Designing a minibinder against the UPF0125 protein EV698_0677

A tyrosine stood at the edge of the binding site, just where a strand gave way to a loop. It belonged to the target, the bacterial UPF0125 protein EV698_0677, and the binder was a helical protein of 82 residues. All structures and binding outcomes here came from prediction, and none was measured.

Target sequence: MVNKPMITVEVAYALPSDQRLISLDLPSGATAREAIQQSGLLAEFPGLDPAESGIGIFSQPVDLDTALNDGDRVEIYRPLQIDPKAQRRARARTQRESRQG

Starting binder: QFPDFKWAKEKYKKTKNKDIKETLEYFKEAIDLLVEEEDVEKAEKVKGKAVDKYKFSPNKDTRILLVMLQQEILNYVKENFQ

Backbone model:
């Protein structure tokens, strides 16, 4: 049990109002998926879907099957919140400005 | 649209932790590059500098800020540049 090589990693999920940073010890070769599963965050946040929202390691987007190194921080990103009206207005302004160039 | 990071600014004021201050400055610089100059490449480089310098900061709020910076840049780029 204690003789397998181990790595220590963090799993982060940071909402503006609620930030979680969980430290885990996992066997060498563990994936980001396994770290997220062992963190307990999916149970604590039932609507969280890392495959949909995306994940990363030190700000580099990665796949859930990515193998982790000791000291890595897996980051679960939050779902995108889009304001369609703001986005249409921004696009209209860009089109008008580019007519002059 | 973007978090105002009031909690992180308050943490800096209370602790004077340099890592928090500089990470907030990187965040502001990267967001200004995205929004004002529409320069994704430069914003990503500024993010990269912040991550390289502070990814192992002993200050937990700093490590959280780096995650939030990536979240905000990623989402903004998806919506405006892809």
């Amino acid at each position: 049990m204690v003789n397998k090589p181990m790595i220590t990693v963090e799993v982060a999920y940071a909402l503006p109002s609620d930030q979680r940073l969980i430290s885990l010890d996992l066997p060498s070769g563990a994936t980001a998926r396994e770290a997220i599963q062992q963190s307990g965050l999916l149970a604590e946040f039932p609507g969280l879907d890392p495959a949909e929202s995306g994940i990363g390691i030190f700000s580099q987007p990665v796949d859930l099957d990515t193998a982790l190194n000791d000291g890595d921080r897996v980051e679960i990103y939050r779902p995108l919140q889009i304001d369609p009206k703001a986005q249409r207005r921004a696009r209209a302004r860009t089109q008008r400005e580019s007519r002059q160039g | 649209q973007f978090p105002d990071f009031k909690w992180a600014k308050e943490k800096y004021k209370k602790t004077k932790n340099k890592d928090i201050k500089e990470t907030l400055e990187y965040f502001k610089e990267a967001i200004d590059l995205l929004v004002e100059e529409e320069d994704v490449e430069k914003a990503e480089k500024v993010k990269g500098k912040a991550v390289d310098k502070y990814k192992f900061s002993p200050n937990k709020d700093t490590r959280i800020l780096l995650v939030m910076l990536q979240q905000e840049i990623l989402n903004y780029v998806k919506e405006n540049f892809q």

That tyrosine, Tyr77, led into the target's Arg78 and Leu80. The binder's fourth helix lay along this loop and across strands bearing the target's Glu10, Ala14, Gln19, Leu21 and Arg73. Its third helix and the following loop met the target's Phe58 and Ser59. Each mutant was made from the best binder so far, called the reference, and compared with it.

With Lys55→Arg, Phe56→His, Arg63→Gln and Glu72→Val, recognition of the target was predicted to continue essentially unaltered. The new residues at 55 and 56 still lay against target Phe58. Gln63 gave up a salt bridge to target Glu10 and Val72 one to target Arg78, but the binder's Lys60 and Asp4 picked up those partners, which may have compensated. The starting design remained the reference.

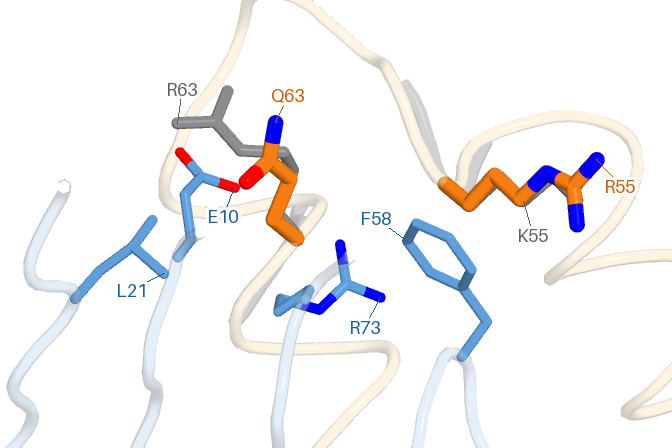
Arg63→Gln and Lys55→Arg near target Glu10, Leu21, Phe58 and Arg73, with old side chains gray, new ones orange and target residues blue. Here and below, any dashes link polar atoms that lie close in one sampled model; the description keeps to bonds found in a majority of the models.

Relative to the reference, Phe56→His, Gln71→Asn and Glu79→Gln made the predicted interaction stronger. His56 preserved the contact with target Phe58. Asn71, one methylene shorter than glutamine, kept hydrogen bonds to the target backbone at Ala14 and Arg78 and added packing against Arg78. Gln79 traded contact with target Leu80 and Ile82 for a hydrogen bond to the backbone of Gln81, which an amide can donate and a carboxylate cannot. The credit could not be divided, and all three mutations entered the new reference.

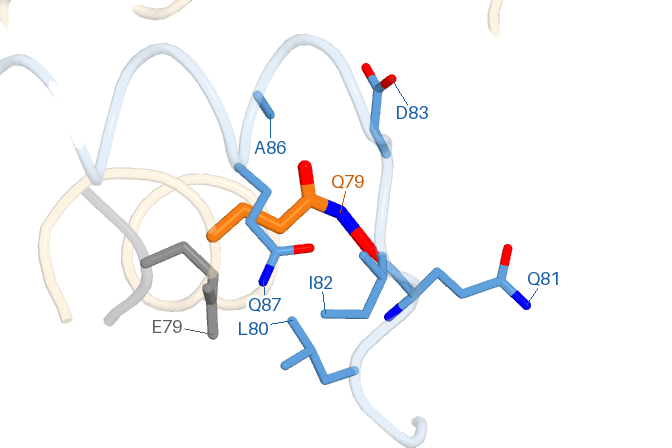
Glu79→Gln beside target Leu80, Gln81, Ile82 and Asp83.

If Glu38→Asp, Leu66→Pro and Lys78→Leu were made, the model indicated, binding would probably be compromised. Leu78 still touched target Leu80, but the shorter Asp38 lost a salt bridge to target Arg93. Position 66 had only grazed the target, yet proline lacks the backbone NH that a helix needs and may have distorted the fourth helix. Nearby, binder Gln70 lost its hydrogen bond to target Ser59.

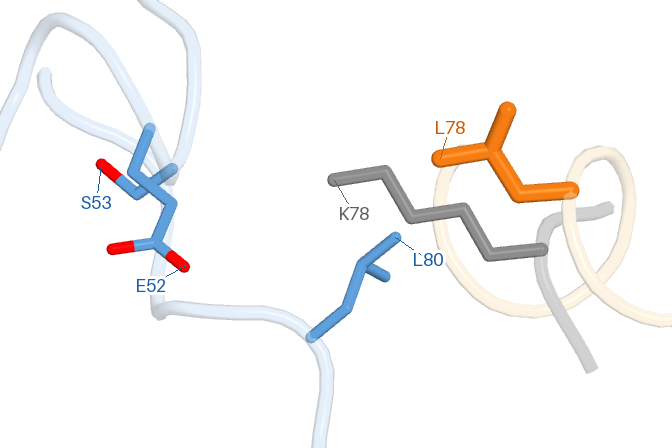
Lys78→Leu with target Glu52, Ser53 and Leu80.

For this binder, Glu38→Asn, Arg63→Lys and Val67→His were computed to hinder binding severely. No reliable complex emerged, so only the old contacts could be read. Glu38 had paired with target Arg93, Arg63 with target Glu10, and Val67 had nestled against target Ala14 and Glu75. A larger, polar histidine may have fitted poorly so close to the strands.

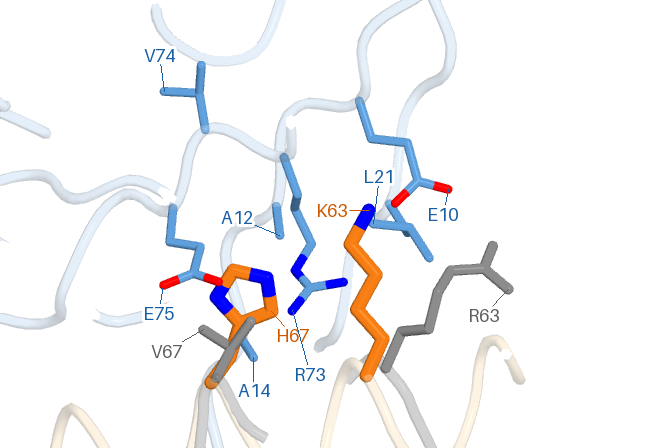
Val67→His and Arg63→Lys laid onto the reference pose, near target Glu10, Ala12, Ala14, Arg73 and Glu75.

Swapping in Lys47→Leu, Arg63→Lys, Ile64→Thr and Glu72→Phe gave a much weaker predicted binder, again without a dependable placement. In the reference these positions had met the target's Ser59, Glu10, Gln19 and Arg78, respectively. Lysine at 63 was common to this mutant and the previous one. It kept the charge but lacked arginine's broad, flat guanidinium group, a possible liability that was never tested alone.

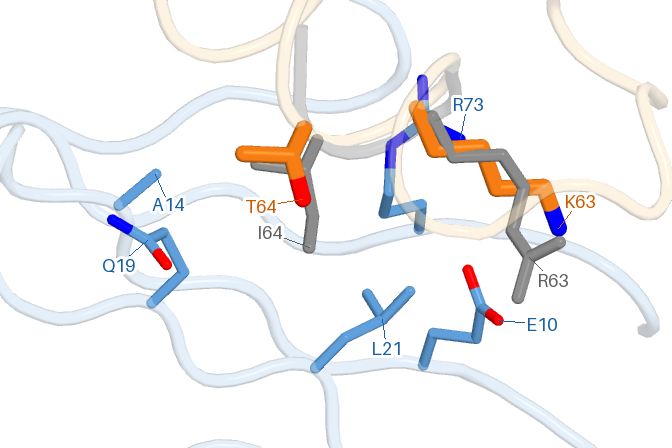
Arg63→Lys and Ile64→Thr laid onto the reference pose, near target Glu10, Ala14, Gln19, Leu21 and Arg73.

The predicted effect of Lys55→Trp, Leu74→Trp and Phe81→Gln was far weaker binding. Trp55 spread onto target Arg73 and Glu75, and Trp74 reached target Pro61 and the backbone of Ser53, while position 81 stayed off the interface. However, the binder shifted, its His56 left target Phe58, and its Asn71 lost the bond to target Ala14. The bulky rings may have won their contacts by displacing the rest.

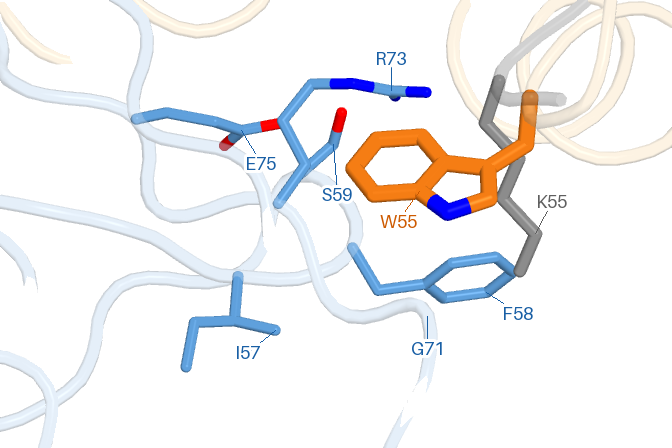
Lys55→Trp among target Phe58, Ser59, Gly71, Arg73 and Glu75.

Once Asp4→Glu, Leu66→His, Met68→Ser and Gln79→Leu were made, predicted recognition deteriorated sharply. Glu4 maintained the salt bridge to target Arg78, and His66 remained peripheral. Met68 had covered target Ala14 and Gln19, whereas the small serine only brushed Ala14. Leu79 could not replace the hydrogen bond to target Gln81. Losing both nonpolar cover and a polar anchor plausibly explained the decline.

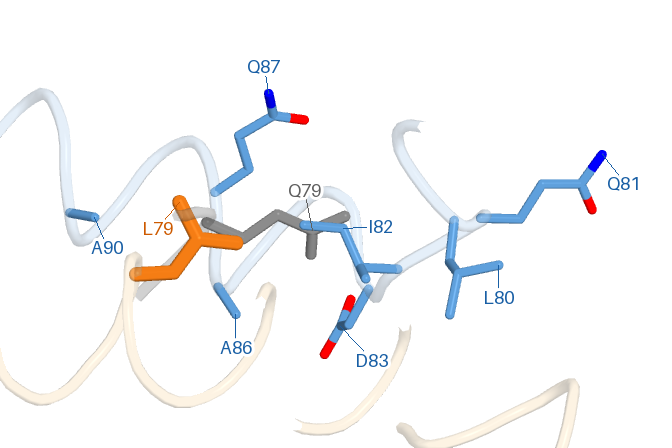
Gln79→Leu alongside target Leu80, Gln81, Ile82 and Asp83.

Compared with the reference, Leu66→Phe, Gln70→Phe and Glu72→Ala weakened the modelled interaction. Phe66 made no more contact than leucine had. Phe70 still lay on target Ser59 but lost both the hydrogen bond to its backbone and the contact with target Tyr77. Ala72 gave up the salt bridge to target Arg78. The added aromatic bulk apparently bought little.

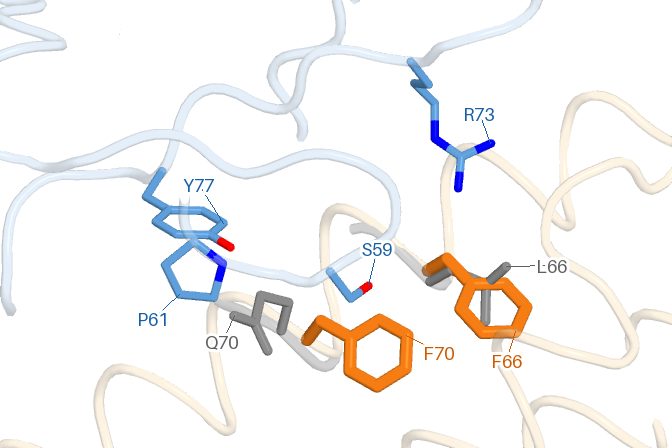
Gln70→Phe and Leu66→Phe facing target Ser59, Pro61, Arg73 and Tyr77.

With Pro3→Glu, Gln70→Gly and Ile73→Phe, binding was expected to be left essentially untouched. Glu3 met target Pro16 as proline had, and Phe73 made no lasting contact. Gly70 abandoned nearly all the glutamine's contacts with target Ser59 and Tyr77, while the binder shifted and its His56 reached target Gly71. The side chain at 70 therefore looked dispensable, and the reference was retained.

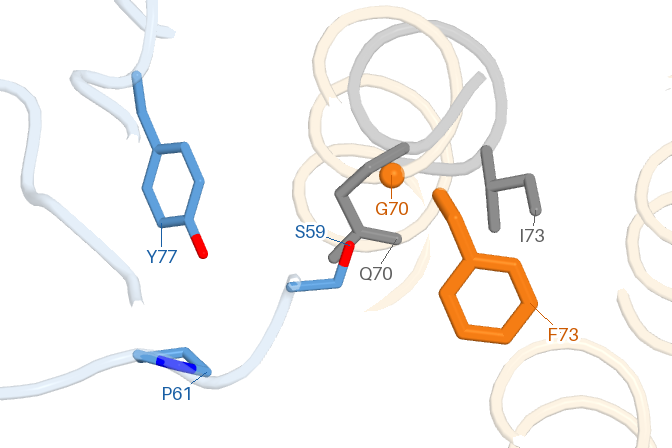
Gln70→Gly and Ile73→Phe with target Ser59, Pro61 and Tyr77.

Pro3→Glu, Lys55→Arg and Gln70→Gly were together predicted to be binding-neutral. Glu3 only skimmed target Pro16, Gly70 only skimmed target Ser59, and the binder again shifted. Arg55 reproduced the lysine's packing on target Phe58 and its backbone hydrogen bond to target Arg73, as suited another long, flexible side chain. The reference did not change.

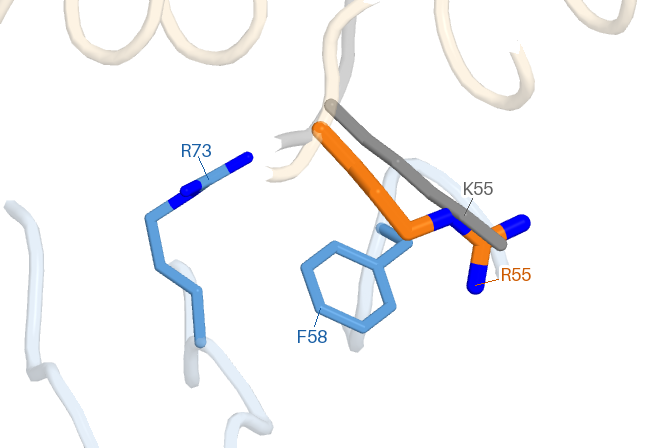
Lys55→Arg next to target Phe58 and Arg73.

Swapping in Gly48→Tyr, Lys55→Arg, Ile64→Leu and Gln70→Gly produced a stronger predicted binder. Gly48 had offered the target nothing, whereas Tyr48 lay against target Ser59 and Gln60 and hydrogen-bonded to the Ser59 backbone, the group that Gln70 had bound. Leu64 kept target Gln19 and added Leu21. Arg55 and Gly70 behaved as in the preceding neutral mutant, so the gain probably came from Tyr48, Leu64 or both. All four were carried into the new reference.

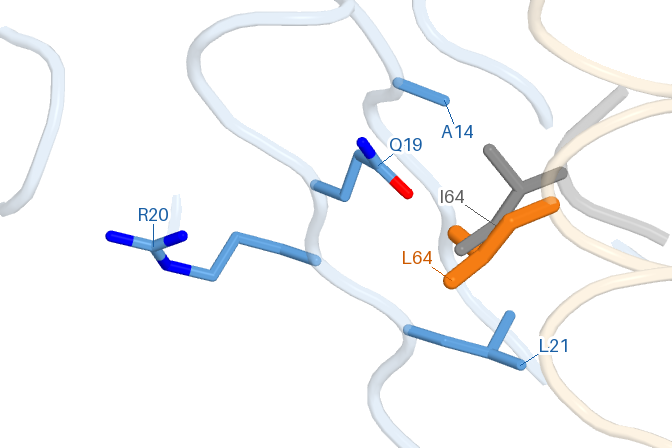
Ile64→Leu against target Ala14, Gln19, Arg20 and Leu21.

The computed effect of Asp4→Phe, Trp7→Phe and Asn71→Gln was much weaker binding. Phe4 lost the salt bridge to target Arg78, and neither phenylalanine held target Pro16 as the old residues had. Gln71 still bonded to the backbone of target Arg78 but lost asparagine's additional bond to that residue. The binder's Val67 and Met68 also shed contacts along target residues 14 to 16, suggesting that this whole edge had loosened.

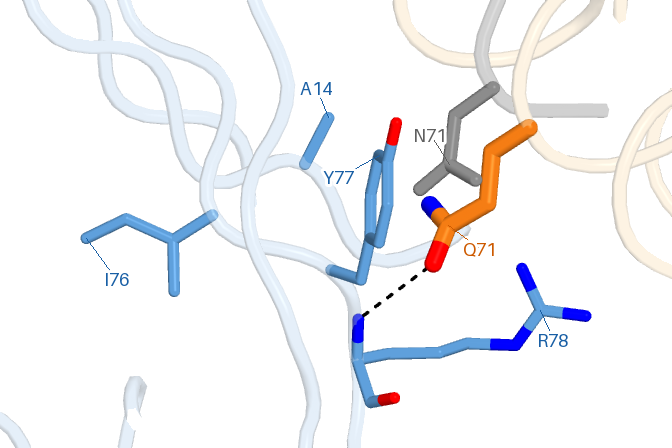
Asn71→Gln near target Ala14, Ile76, Tyr77 and Arg78.

When Trp7→His, His56→Glu, Arg63→Met and Asn75→Asp were made, computed recognition deteriorated greatly, and no trustworthy complex was found. Met63 could not have kept the salt bridge to target Glu10. The new carboxylates at 56 and 75 replaced residues that had rested on target Phe58 and Leu80, nonpolar partners with little to offer a charge. His7 also provided less surface for target Pro16. Any of these could have contributed.

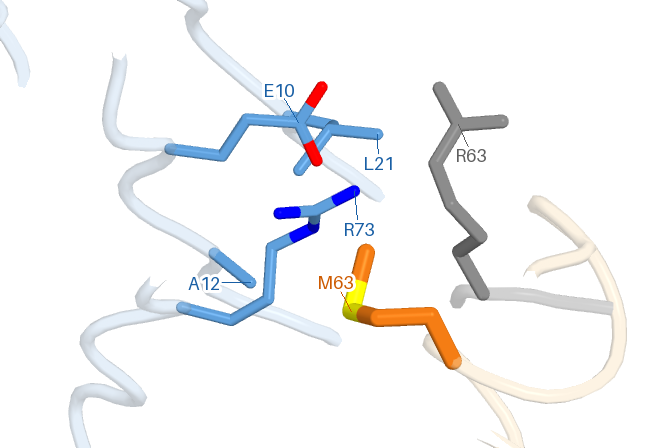
Arg63→Met with target Glu10, Ala12, Leu21 and Arg73.

Relative to the reference, Asp4→Leu, Arg63→Leu, Leu74→Val and Asn75→Asp made the predicted interaction far weaker. Val74 retained target Pro61 and Tyr77, but Asp75 let go of target Leu80. Leu4 and Leu63 kept some packing while forfeiting the salt bridges to target Arg78 and Glu10. Leu63 also removed a positive charge from beside target Arg73, but any relief from repulsion was evidently outweighed.

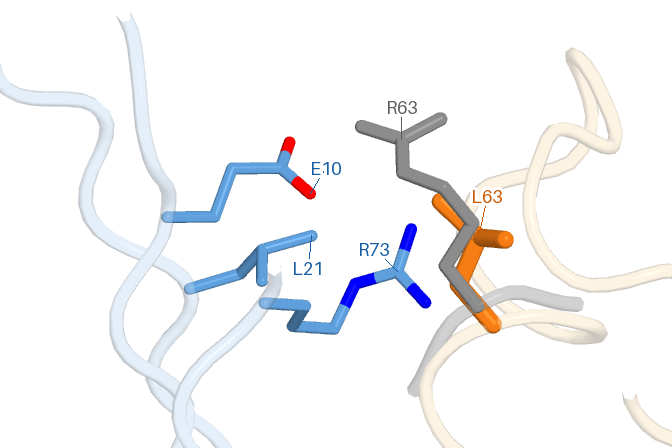
Arg63→Leu beside target Glu10, Leu21 and Arg73.

Had Val51→Asp, Arg63→Tyr, Met68→Glu and Gln79→Val been adopted, predicted binding would have been badly compromised. The model could not place this mutant with confidence. Val51 had rested on target Phe58, and Met68 on target Ala14, Leu15, Pro16 and Gln19. Acids at both positions would have had to shed water against largely nonpolar surfaces. The side chains that had bonded to target Glu10 and Gln81 were gone as well.

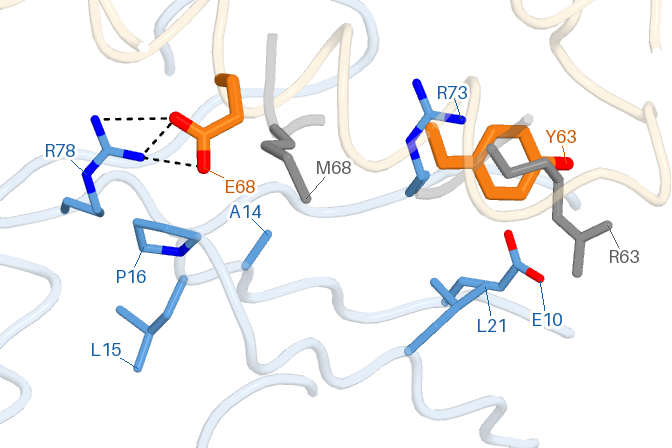
Met68→Glu and Arg63→Tyr near target Glu10, Ala14, Leu15, Pro16, Leu21 and Arg78.

For this binder, Asp4→Pro, Arg63→Val, Leu64→Asn and Asn71→Val were predicted to hinder binding greatly. Pro4 and Val63 removed the salt bridges to target Arg78 and Glu10, and the polar Asn64 withdrew from target Leu21. Val71 still touched target Tyr77 but had no amide with which to bond to Arg78. The binder shifted, perhaps because so few directional contacts remained.

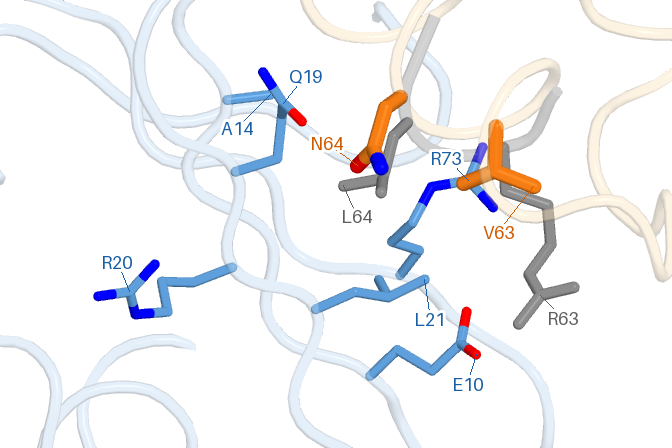
Arg63→Val and Leu64→Asn facing target Glu10, Gln19, Leu21 and Arg73.

With Trp7→Phe, Pro58→Lys and Asn75→Tyr swapped in, the design ended up a weaker predicted binder. Phe7 and Tyr75 kept their target partners, Pro16 and Leu80, and position 58 stayed clear of the target, so the mutated residues' contacts did not explain the loss. Elsewhere, binder Arg63 lost its packing on target Leu21 and Arg73, and binder Met68 left target Gln19.

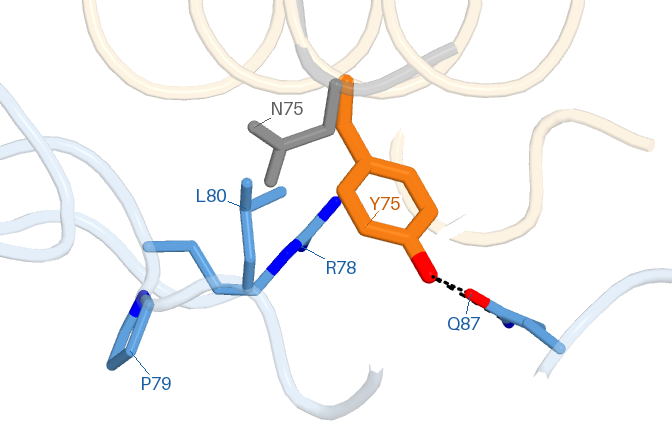
Asn75→Tyr by target Arg78, Pro79, Leu80 and Gln87.

The predicted effect of Tyr48→Phe, Arg63→Tyr and Gln79→Met was much weaker binding. Phe48 still covered target Ser59 and Gln60 but, lacking a hydroxyl, lost the hydrogen bond. Tyr63 touched target Arg73 while losing Glu10 and Leu21. Met79 lay on target Leu80 and Gln87 without bonding to Gln81. Each replacement kept some packing but surrendered a polar interaction, a plausible combined cause.

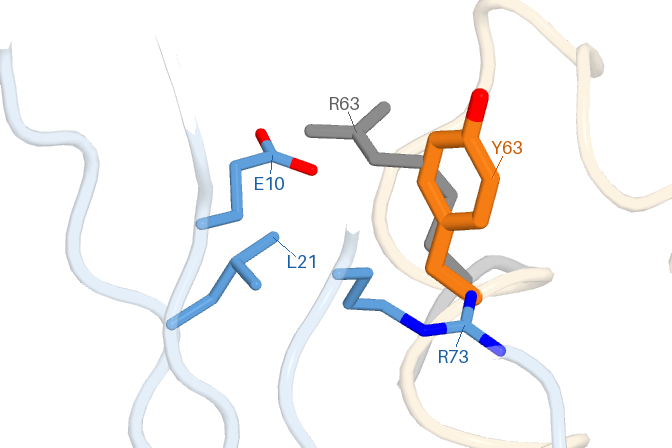
Arg63→Tyr with target Glu10, Leu21 and Arg73.

The best design overall was thus the reference carrying Gly48→Tyr, Lys55→Arg, Phe56→His, Ile64→Leu, Gln70→Gly, Gln71→Asn and Glu79→Gln. It was predicted to bind far better than the starting design, and its interface was modelled with confidence.

Final binder: QFPDFKWAKEKYKKTKNKDIKETLEYFKEAIDLLVEEEDVEKAEKVKYKAVDKYRHSPNKDTRLLLVMLGNEILNYVKQNFQ

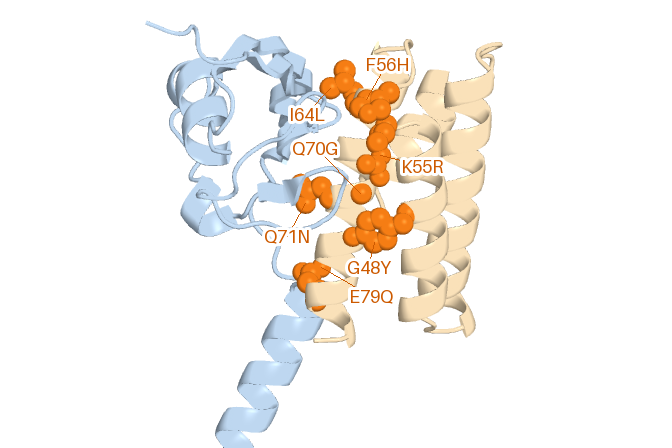
The final complex, with the target pale blue, the binder pale orange and side chains differing from the start as orange spheres.

Because mutations always came in groups, the lessons about single positions remained inferences. The predictions favored a fourth helix with a nonpolar center: binder Leu64, Val67 and Met68 over the target's Ala12, Ala14, Gln19 and Leu21, and binder Leu74 against target Tyr77. Binder Val51, Arg55 and His56 covered target Phe58, while binder Trp7 met target Pro16.

Around that packing, the predictions favored well-placed polar groups. Binder Asn71 and Gln79 offered amides to target Arg78 and Gln81, and binder Tyr48 a hydroxyl to target Ser59. Binder Asp4 supplied an acid for target Arg78, and binder Arg63 a base for target Glu10. Every mutant replacing Arg63 fared far worse except the one with glutamine, in which binder Lys60 took over the salt bridge. Binder position 70 needed no side chain.

The predictions argued against acids facing the target's nonpolar patches, proline within the fourth helix, tryptophans at binder positions 55 and 74 together, and trading the polar anchors for hydrophobic bulk.